Engineer: The target is a Hint domain-containing protein: MVTVVNLPNVGYRSCKFHPIQPRDTGRMEGRRTESQKFGTPYWVGTWETTALELPAFGLVEAFEMAAGDNGEVFAAYDASRPRPVLQDSGSPLSGVKALGGVFNGDAVLQSISNPLLIAVSGLPALFKLSVGDYVEVRKSPTVRSLHRIQANATANESGVVSLPIRYALDLQTFTLPCTVHFEKPSCLMQIDPGSYEARKELVYREASWSATEVFFS

The starting minibinder is: HHLPEDMLEAMFALAEQIEAGEAAGEKDPVARAAGENAAEVLRNMLEMLSPEEREQFMRALRERRQ

Structure prediction before any mutation:
Amino acid sequence: MVTVVNLPNVGYRSCKFHPIQPRDTGRMEGRRTESQKFGTPYWVGTWETTALELPAFGLVEAFEMAAGDNGEVFAAYDASRPRPVLQDSGSPLSGVKALGGVFNGDAVLQSISNPLLIAVSGLPALFKLSVGDYVEVRKSPTVRSLHRIQANATANESGVVSLPIRYALDLQTFTLPCTVHFEKPSCLMQIDPGSYEARKELVYREASWSATEVFFS
Amino acid sequence: HHLPEDMLEAMFALAEQIEAGEAAGEKDPVARAAGENAAEVLRNMLEMLSPEEREQFMRALRERRQ
């Protein structure tokens, strides 16, 4: 059974988070170079913590022991944009769904007939999503797909919204029912071997690491 | 500037959702509301585009309908 570890809940001074589209670069007609897409896109990330006092750094050490070279995966999110920008009060998402019930950032995938457009329900009325916000479609704790929203969109009075996404959702893997996540929307990553570094000051600690998306079926 | 192909396909998907909501009418209020939301999202996408990109979409939409 794959165990999913959380990114440590500490301060980050930087986070690089971007997708990689695999390409096969070849030569054609002598001096020309061509690039051709192959395989699925995947995410890569780099995290650098702020200067942490020893109790907070203990969370980073526990994370490294669980997710480092031991092979545990972690739920990776862009620490610079942990929730929709127009809904980010500085605290985890909260409120009430349009059709009732507590909202915690989790919603429902309503339809999946198109790999580039998802319909989401179970949102608060008028919940605002912006270009560049992240959205995660989750089939199971170990089967997640992370995307970026391509247009501003506002949920209607029934808490339903259409979201154009990049990249395409894999409709072979992601069949209903799925959940949709807007609070620390994540993909699964493994820490790149040898990338974890810790800098120990007299009373403060800092750490950094990089990671690459992994996929489970 | 040219629209990426996947963005153009997402915009066509929104247009289809709008048409489905119009066809559903009052018989399926959920589908109608989803279509109205899709229209709002498509309008937001168009507002982000350059005039050249809007014309590209409009031309492609006309060709698709004909």
């Amino acid at each position: 059974m794959v165990t999913v570890v959380n990114l440590p809940n500490v301060g980050y001074r930087s986070c690089k988070f971007h997708p990689i589209q695999p390409r096969d670069t070849g030569r054609m007609e002598g001096r020309r170079t061509e690039s051709q897409k192959f395989g699925t896109p995947y995410w890569v990330g780099t995290w650098e913590t702020t200067a942490l006092e020893l109790p907070a750094f203990g969370l980073v050490e526990a994370f490294e022991m669980a997710a480092g070279d031991n092979g545990e995966v972690f739920a990776a999110y862009d620490a610079s944009r942990p929730r929709p920008v127009l809904q980010d009060s500085g605290s985890p998402l909260s409120g009430v769904k349009a059709l009732g019930g507590v909202f915690n950032g989790d919603a429902v995938l309503q339809s999946i007939s198109n790999p580039l457009l998802i319909a989401v329900s179970g949102l608060p009325a008028l919940f605002k999503l912006s270009v560049g916000d992240y959205v995660e479609v989750r089939k199971s704790p170990t089967v997640r797909s992370l995307h970026r929203i391509q247009a501003n969109a506002t949920a209607n009075e029934s808490g339903v919204v259409s979201l154009p996404i990049r990249y395409a959702l894999d409709l072979q893997t992601f069949t209903l029912p799925c959940t949709v996540h807007f609070e620390k929307p994540s993909c699964l990553m493994q820490i790149d071997p040898g990338s974890y570094e810790a800098r120990k000051e007299l009373v403060y600690r800092e750490a950094s690491w990089s990671a690459t998306e992994v996929f489970f079926s | 500037h040219h629209l990426p192909e996947d963005m153009l396909e997402a915009m066509f998907a929104l247009a289809e959702q709008i048409e489905a909501g119009e066809a559903a009418g009052e018989k399926d209020p959920v589908a109608r509301a989803a279509g109205e939301n899709a229209a709002e999202v498509l309008r937001n996408m168009l507002e982000m585009l350059s005039p050249e990109e809007r014309e590209q979409f409009m031309r492609a939409l006309r060709e698709r309908r004909q």

Analyst: All structures and binding outcomes here are predictions, with no affinity measurements behind them.

Engineer: The first mutant combines A13T and M48Y. Binder A13 rests on target N114 and L117, and M48 on target V131 and A151. What happens?

Analyst: It is a far poorer predicted binder, so the starting design remains the current lead. No reliable pose emerges. Branched threonine may strain helix 1, or tyrosine may fit badly, but their effects cannot be separated.

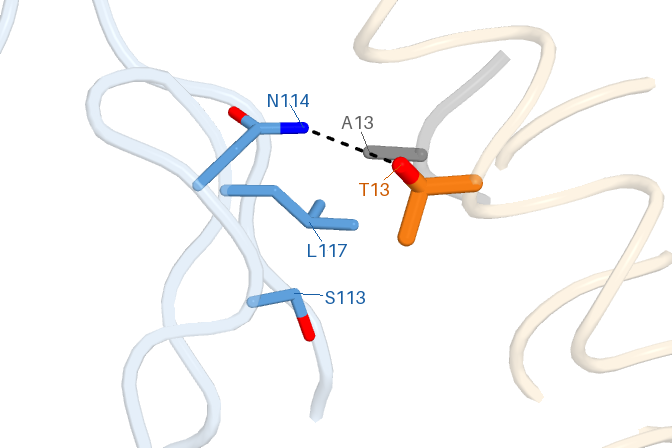
A13T is shown with the old side chain gray, the new one orange, and target S113, N114 and L117 blue. The close-ups each come from a single predicted structure, whose polar contacts are dashed; only those that persist from model to model count as bonds in the text.

Engineer: What about D6E with N37D? Binder D6 touches target L116, while N37 hydrogen-bonds to the target backbone at T154 and S162 and lies against V161.

Analyst: The pair is predicted to be strongly deleterious, and its placement is uncertain. Aspartate lacks asparagine's hydrogen-bond donor, which may matter beside backbone carbonyls, though D6E could contribute.

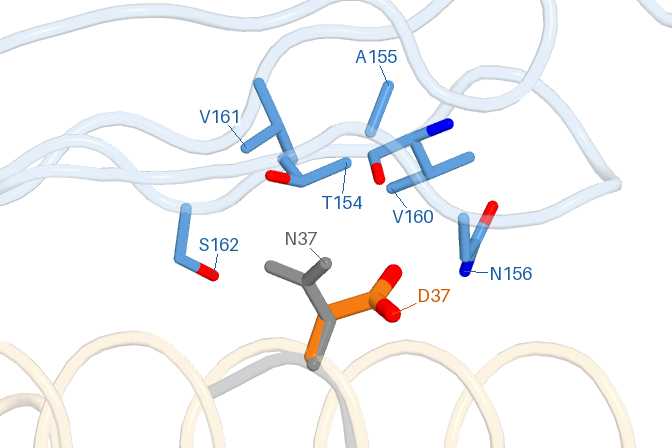
N37D is overlaid on the earlier pose beside target T154, V161 and S162.

Engineer: And N37F with M48I, replacing that backbone-bonding asparagine and the methionine against target V131 and A151?

Analyst: This mutant is predicted to bind much more weakly, with no dependable pose. Phenylalanine's ring cannot make the asparagine's hydrogen bonds, a plausible cause, although M48I is not ruled out.

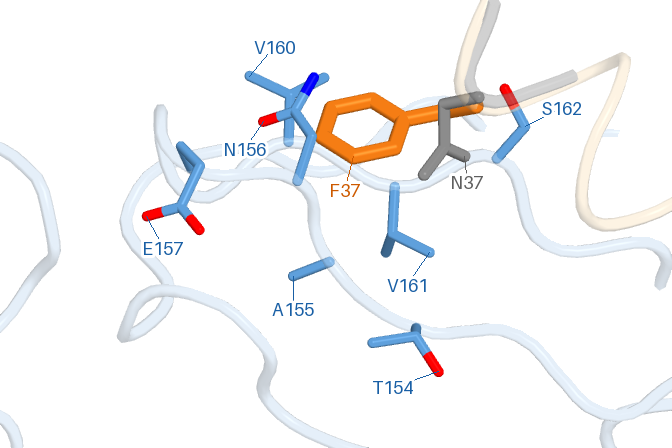
N37F is overlaid on the earlier pose near target T154, V161 and S162.

Engineer: E9L changes a helix 1 glutamate that leans on target L116. How does it fare?

Analyst: It is a better predicted binder and becomes the current lead. L9 keeps that contact, and its backbone hydrogen-bonds to target N114, while binder A13 loses its contact with N114. Leucine probably suits the nonpolar L116 better than a charged side chain does.

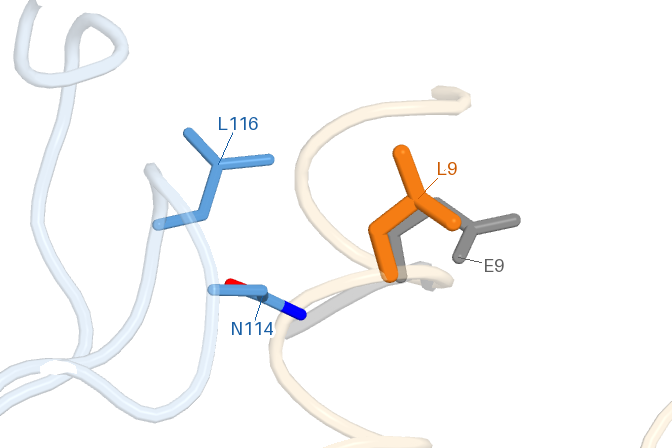
E9L appears beside target N114 and L116.

Engineer: In the same helix, L14 sits against target L117. What does L14I do?

Analyst: Predicted binding is much weaker. I14 retains target L117 and also reaches P164, so the contacts don't explain the loss. Branching next to the backbone may suit this helical site poorly.

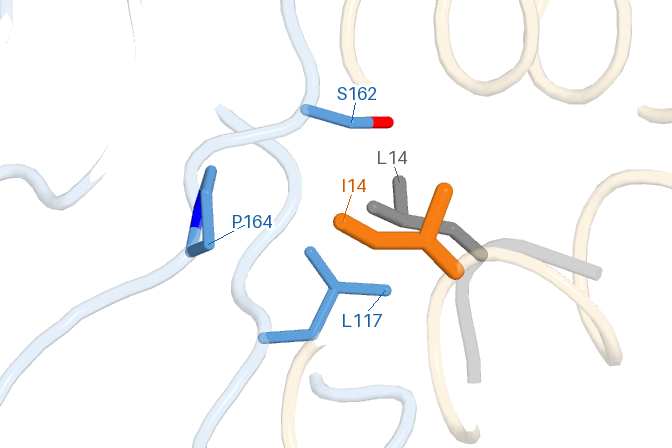
L14I is shown with target L117, S162 and P164.

Engineer: Suppose L14I comes with L9P, replacing the leucine that meets target N114 and L116?

Analyst: That is a poorer predicted binder than the current lead. P9 keeps target L116 but loses the N114 hydrogen bond, and I14 again touches target L117 and P164. Binder E5 and D6 gain salt bridges to target K37 and R166, respectively, and A13 regains target N114. Those gains might explain why the setback is smaller than with L14I alone.

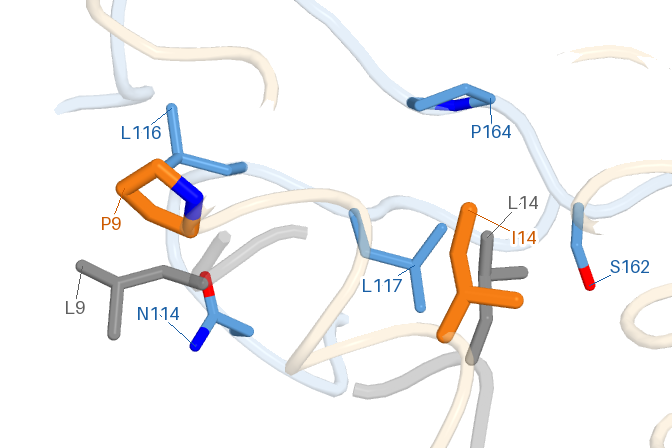
L9P and L14I appear with target N114, L116, L117 and P164.

Engineer: How about L14H alone, putting histidine where leucine meets target L117?

Analyst: It is predicted to be highly deleterious, and the binder cannot be placed reliably. A polar ring probably matches this nonpolar patch poorly. Together with L14I, this suggests that both leucine's shape and its hydrophobicity matter.

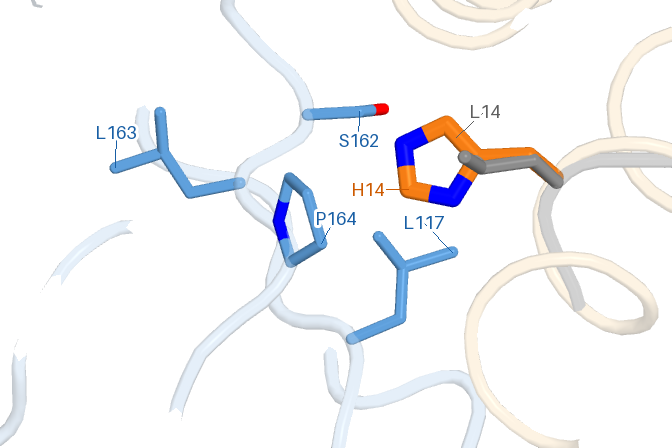
L14H is overlaid on the earlier pose near target L117, S162 and P164.

Engineer: In helix 2 of the current lead, A38 only grazes target S162, and M48 brushes target V131 and Q150. What of A38V with M48F?

Analyst: The mutant is predicted to bind far more weakly and has no trustworthy pose. Valine might crowd a tight space, or the rigid ring might fit worse than flexible methionine.

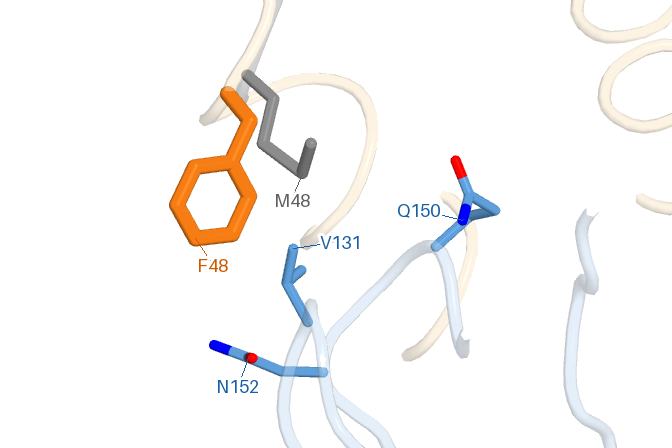
M48F is shown near target V131, Q150 and N152.

Engineer: M7I changes a residue with no consistent target contact, and M48Q changes that same lightly touching methionine. How do they do together?

Analyst: They make a much poorer predicted binder. I7 skims target Q150, while Q48 lightly touches target V131, Q150, A151 and N152. These faint contacts offer no clear explanation.

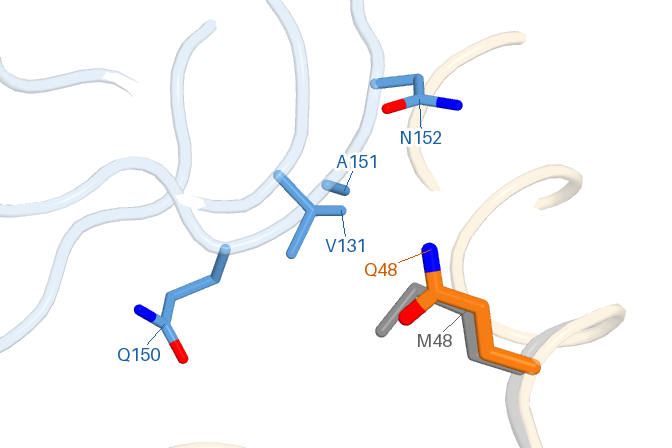
M48Q appears beside target V131, Q150, A151 and N152.

Engineer: Binder N44 hydrogen-bonds to the backbone of target N152. What follows from N44Q?

Analyst: Predicted binding becomes far weaker, with no convincing arrangement of the complex. Glutamine keeps the amide but adds a methylene, so the hydrogen bond probably depends on asparagine's exact reach.

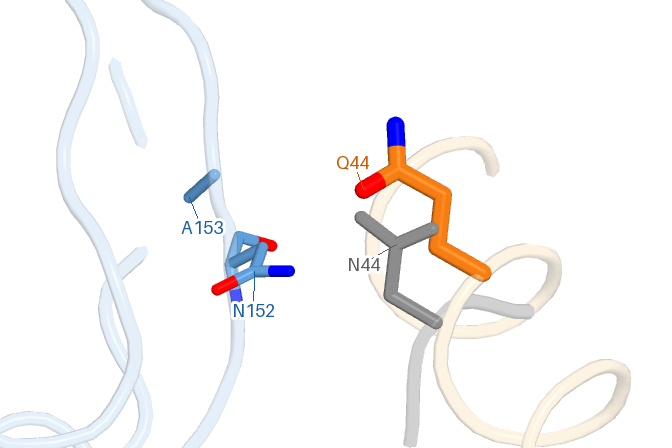
N44Q is shown with target N152 and A153.

Engineer: Consider A38P with M45K. The alanine grazes target S162, and the methionine rests on target A151 and P164.

Analyst: The combination is predicted to be severely deleterious, leaving the pose unresolved. Proline could disrupt helix 2, and lysine would bring charge to a nonpolar contact. Either might be responsible.

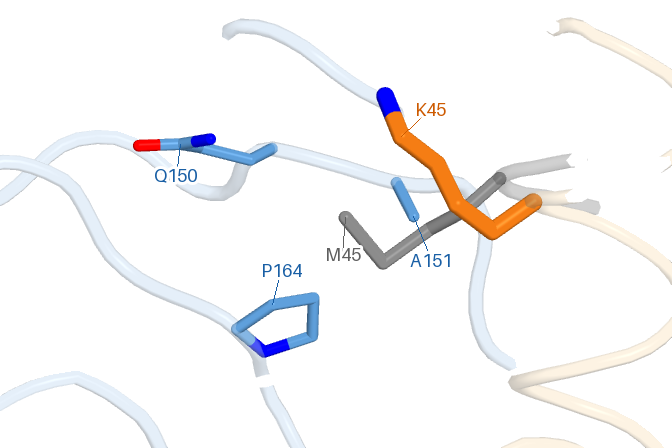
M45K is overlaid on the earlier pose beside target Q150, A151 and P164.

Engineer: What does M48H do by itself, given methionine's light contact with target V131 and Q150?

Analyst: It gives a far poorer predicted binder with no reliable placement. Such light contact doesn't account for that, but every mutant replacing M48 fares badly, so its flexible, unbranched, nonpolar chain may matter.

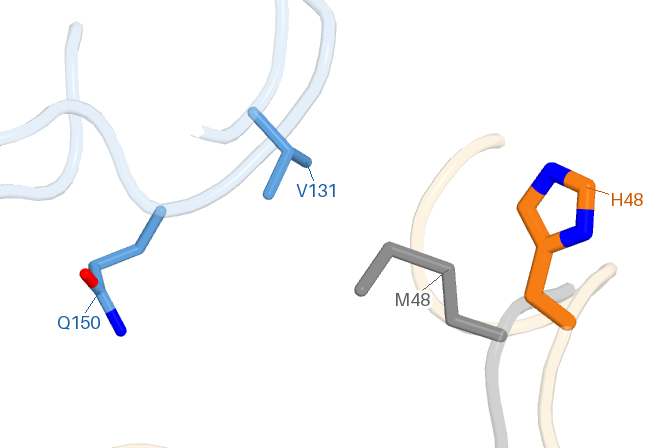
M48H appears near target V131 and Q150.

Engineer: Now take A10I with A34I. A10 in helix 1 just reaches target L116, L117 and P164, while A34 in helix 2 has no lasting target contact.

Analyst: This mutant is predicted to bind more tightly and becomes the current lead, retaining E9L. I10 settles against target L116 and P164, and I34 against target A119. Binder V30 now touches target Q110, the A33 backbone hydrogen-bonds to target N156, and N37 bonds to the target's V160 backbone. Meanwhile, L9 loses target L116 and M45 loses target P164. The larger side chains probably fill nonpolar space that alanine leaves empty, though neither can be credited alone.

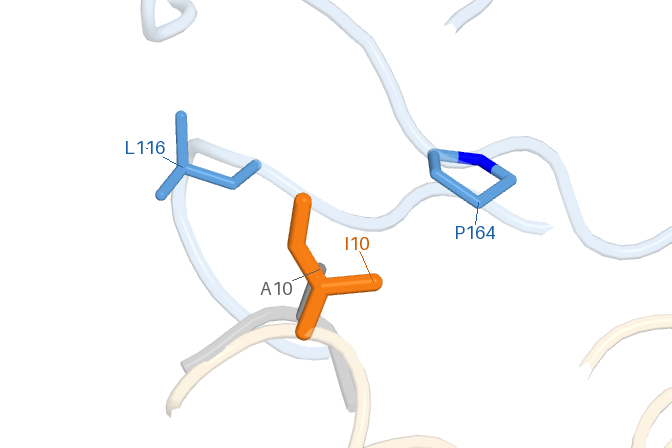
A10I is shown beside target L116 and P164.

Engineer: What about A13G with Q17E? Binder A13 lies on target L117, and Q17 hydrogen-bonds to target S113 and S162.

Analyst: The pair is predicted to be beneficial and joins the current lead. G13 only brushes target N114 and L117. E17 keeps the hydrogen bonds and also presses against target S113 and L117, while L9 gains packing against target N114 and L116. Glycine may let the helix sit closer, and the carboxylate may accept serine hydrogen bonds well, but their separate effects are unknown.

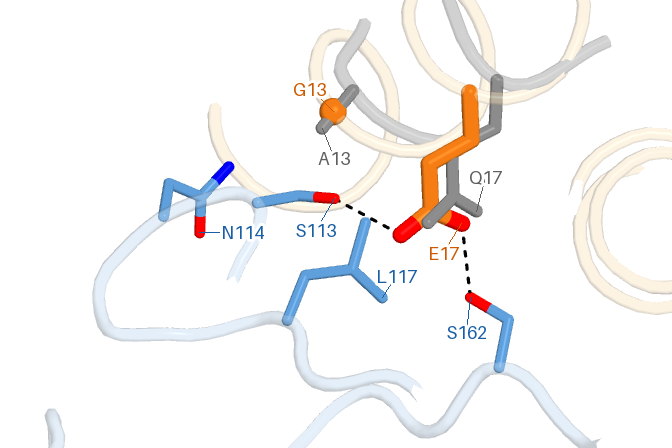
A13G and Q17E appear with target S113, N114, L117 and S162.

Engineer: And G13Q with V30S, replacing that glycine near target N114 and L117 and the valine against target Q110?

Analyst: It is predicted to bind much more weakly. Q13 meets target S113 and L117, but S30 makes no stable contact. L9 loses its hydrogen bond and packing with target N114, and E17 its packing with target S113. Glutamine may displace its neighbors, and losing valine's contact may add to the cost.

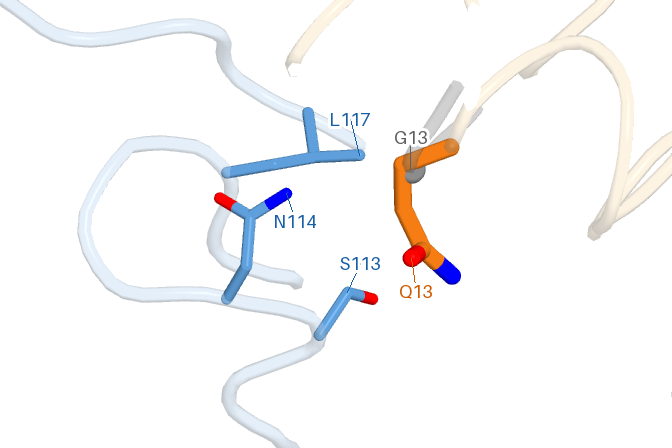
G13Q is shown near target S113, N114 and L117.

Engineer: Which design comes out best overall?

Analyst: The one carrying E9L, A10I, A13G, Q17E and A34I. It is a far better predicted binder than the start, with a confidently modelled interface: HHLPEDMLLIMFGLAEEIEAGEAAGEKDPVARAIGENAAEVLRNMLEMLSPEEREQFMRALRERRQ

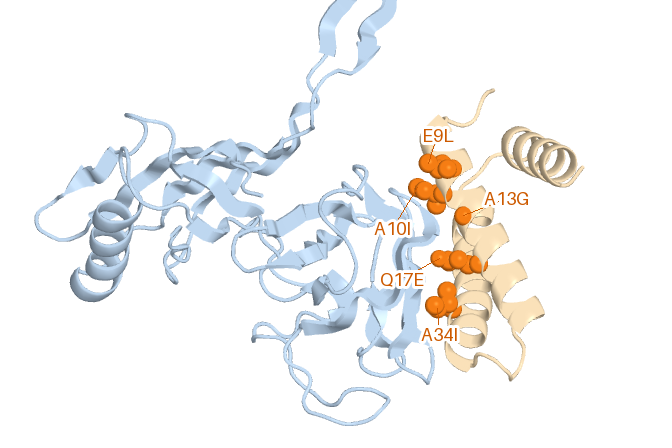
The final complex shows the target in pale blue, the binder in pale orange and the mutated side chains as orange spheres.

Engineer: What does this target want from a binder?

Analyst: The predictions favor nonpolar side chains against target L116, L117 and P164, supplied by binder L9, I10, L14 and V41, with I34 on target A119 and M45 on target A151. They also favor well-placed polar groups: short amides at binder 37 and 44 for the target backbone, and E17 for target S113 and S162.

They support keeping binder position 13 small and retaining V30, A38 and M48. They disfavor isoleucine or histidine at 14, a longer amide at 44 and histidine at 48. Avoiding helix prolines, charge at 45 and replacements at 37 also looks sensible, though that advice, like the preferences at 10, 13, 17, 30, 34 and 38, rests on paired mutations.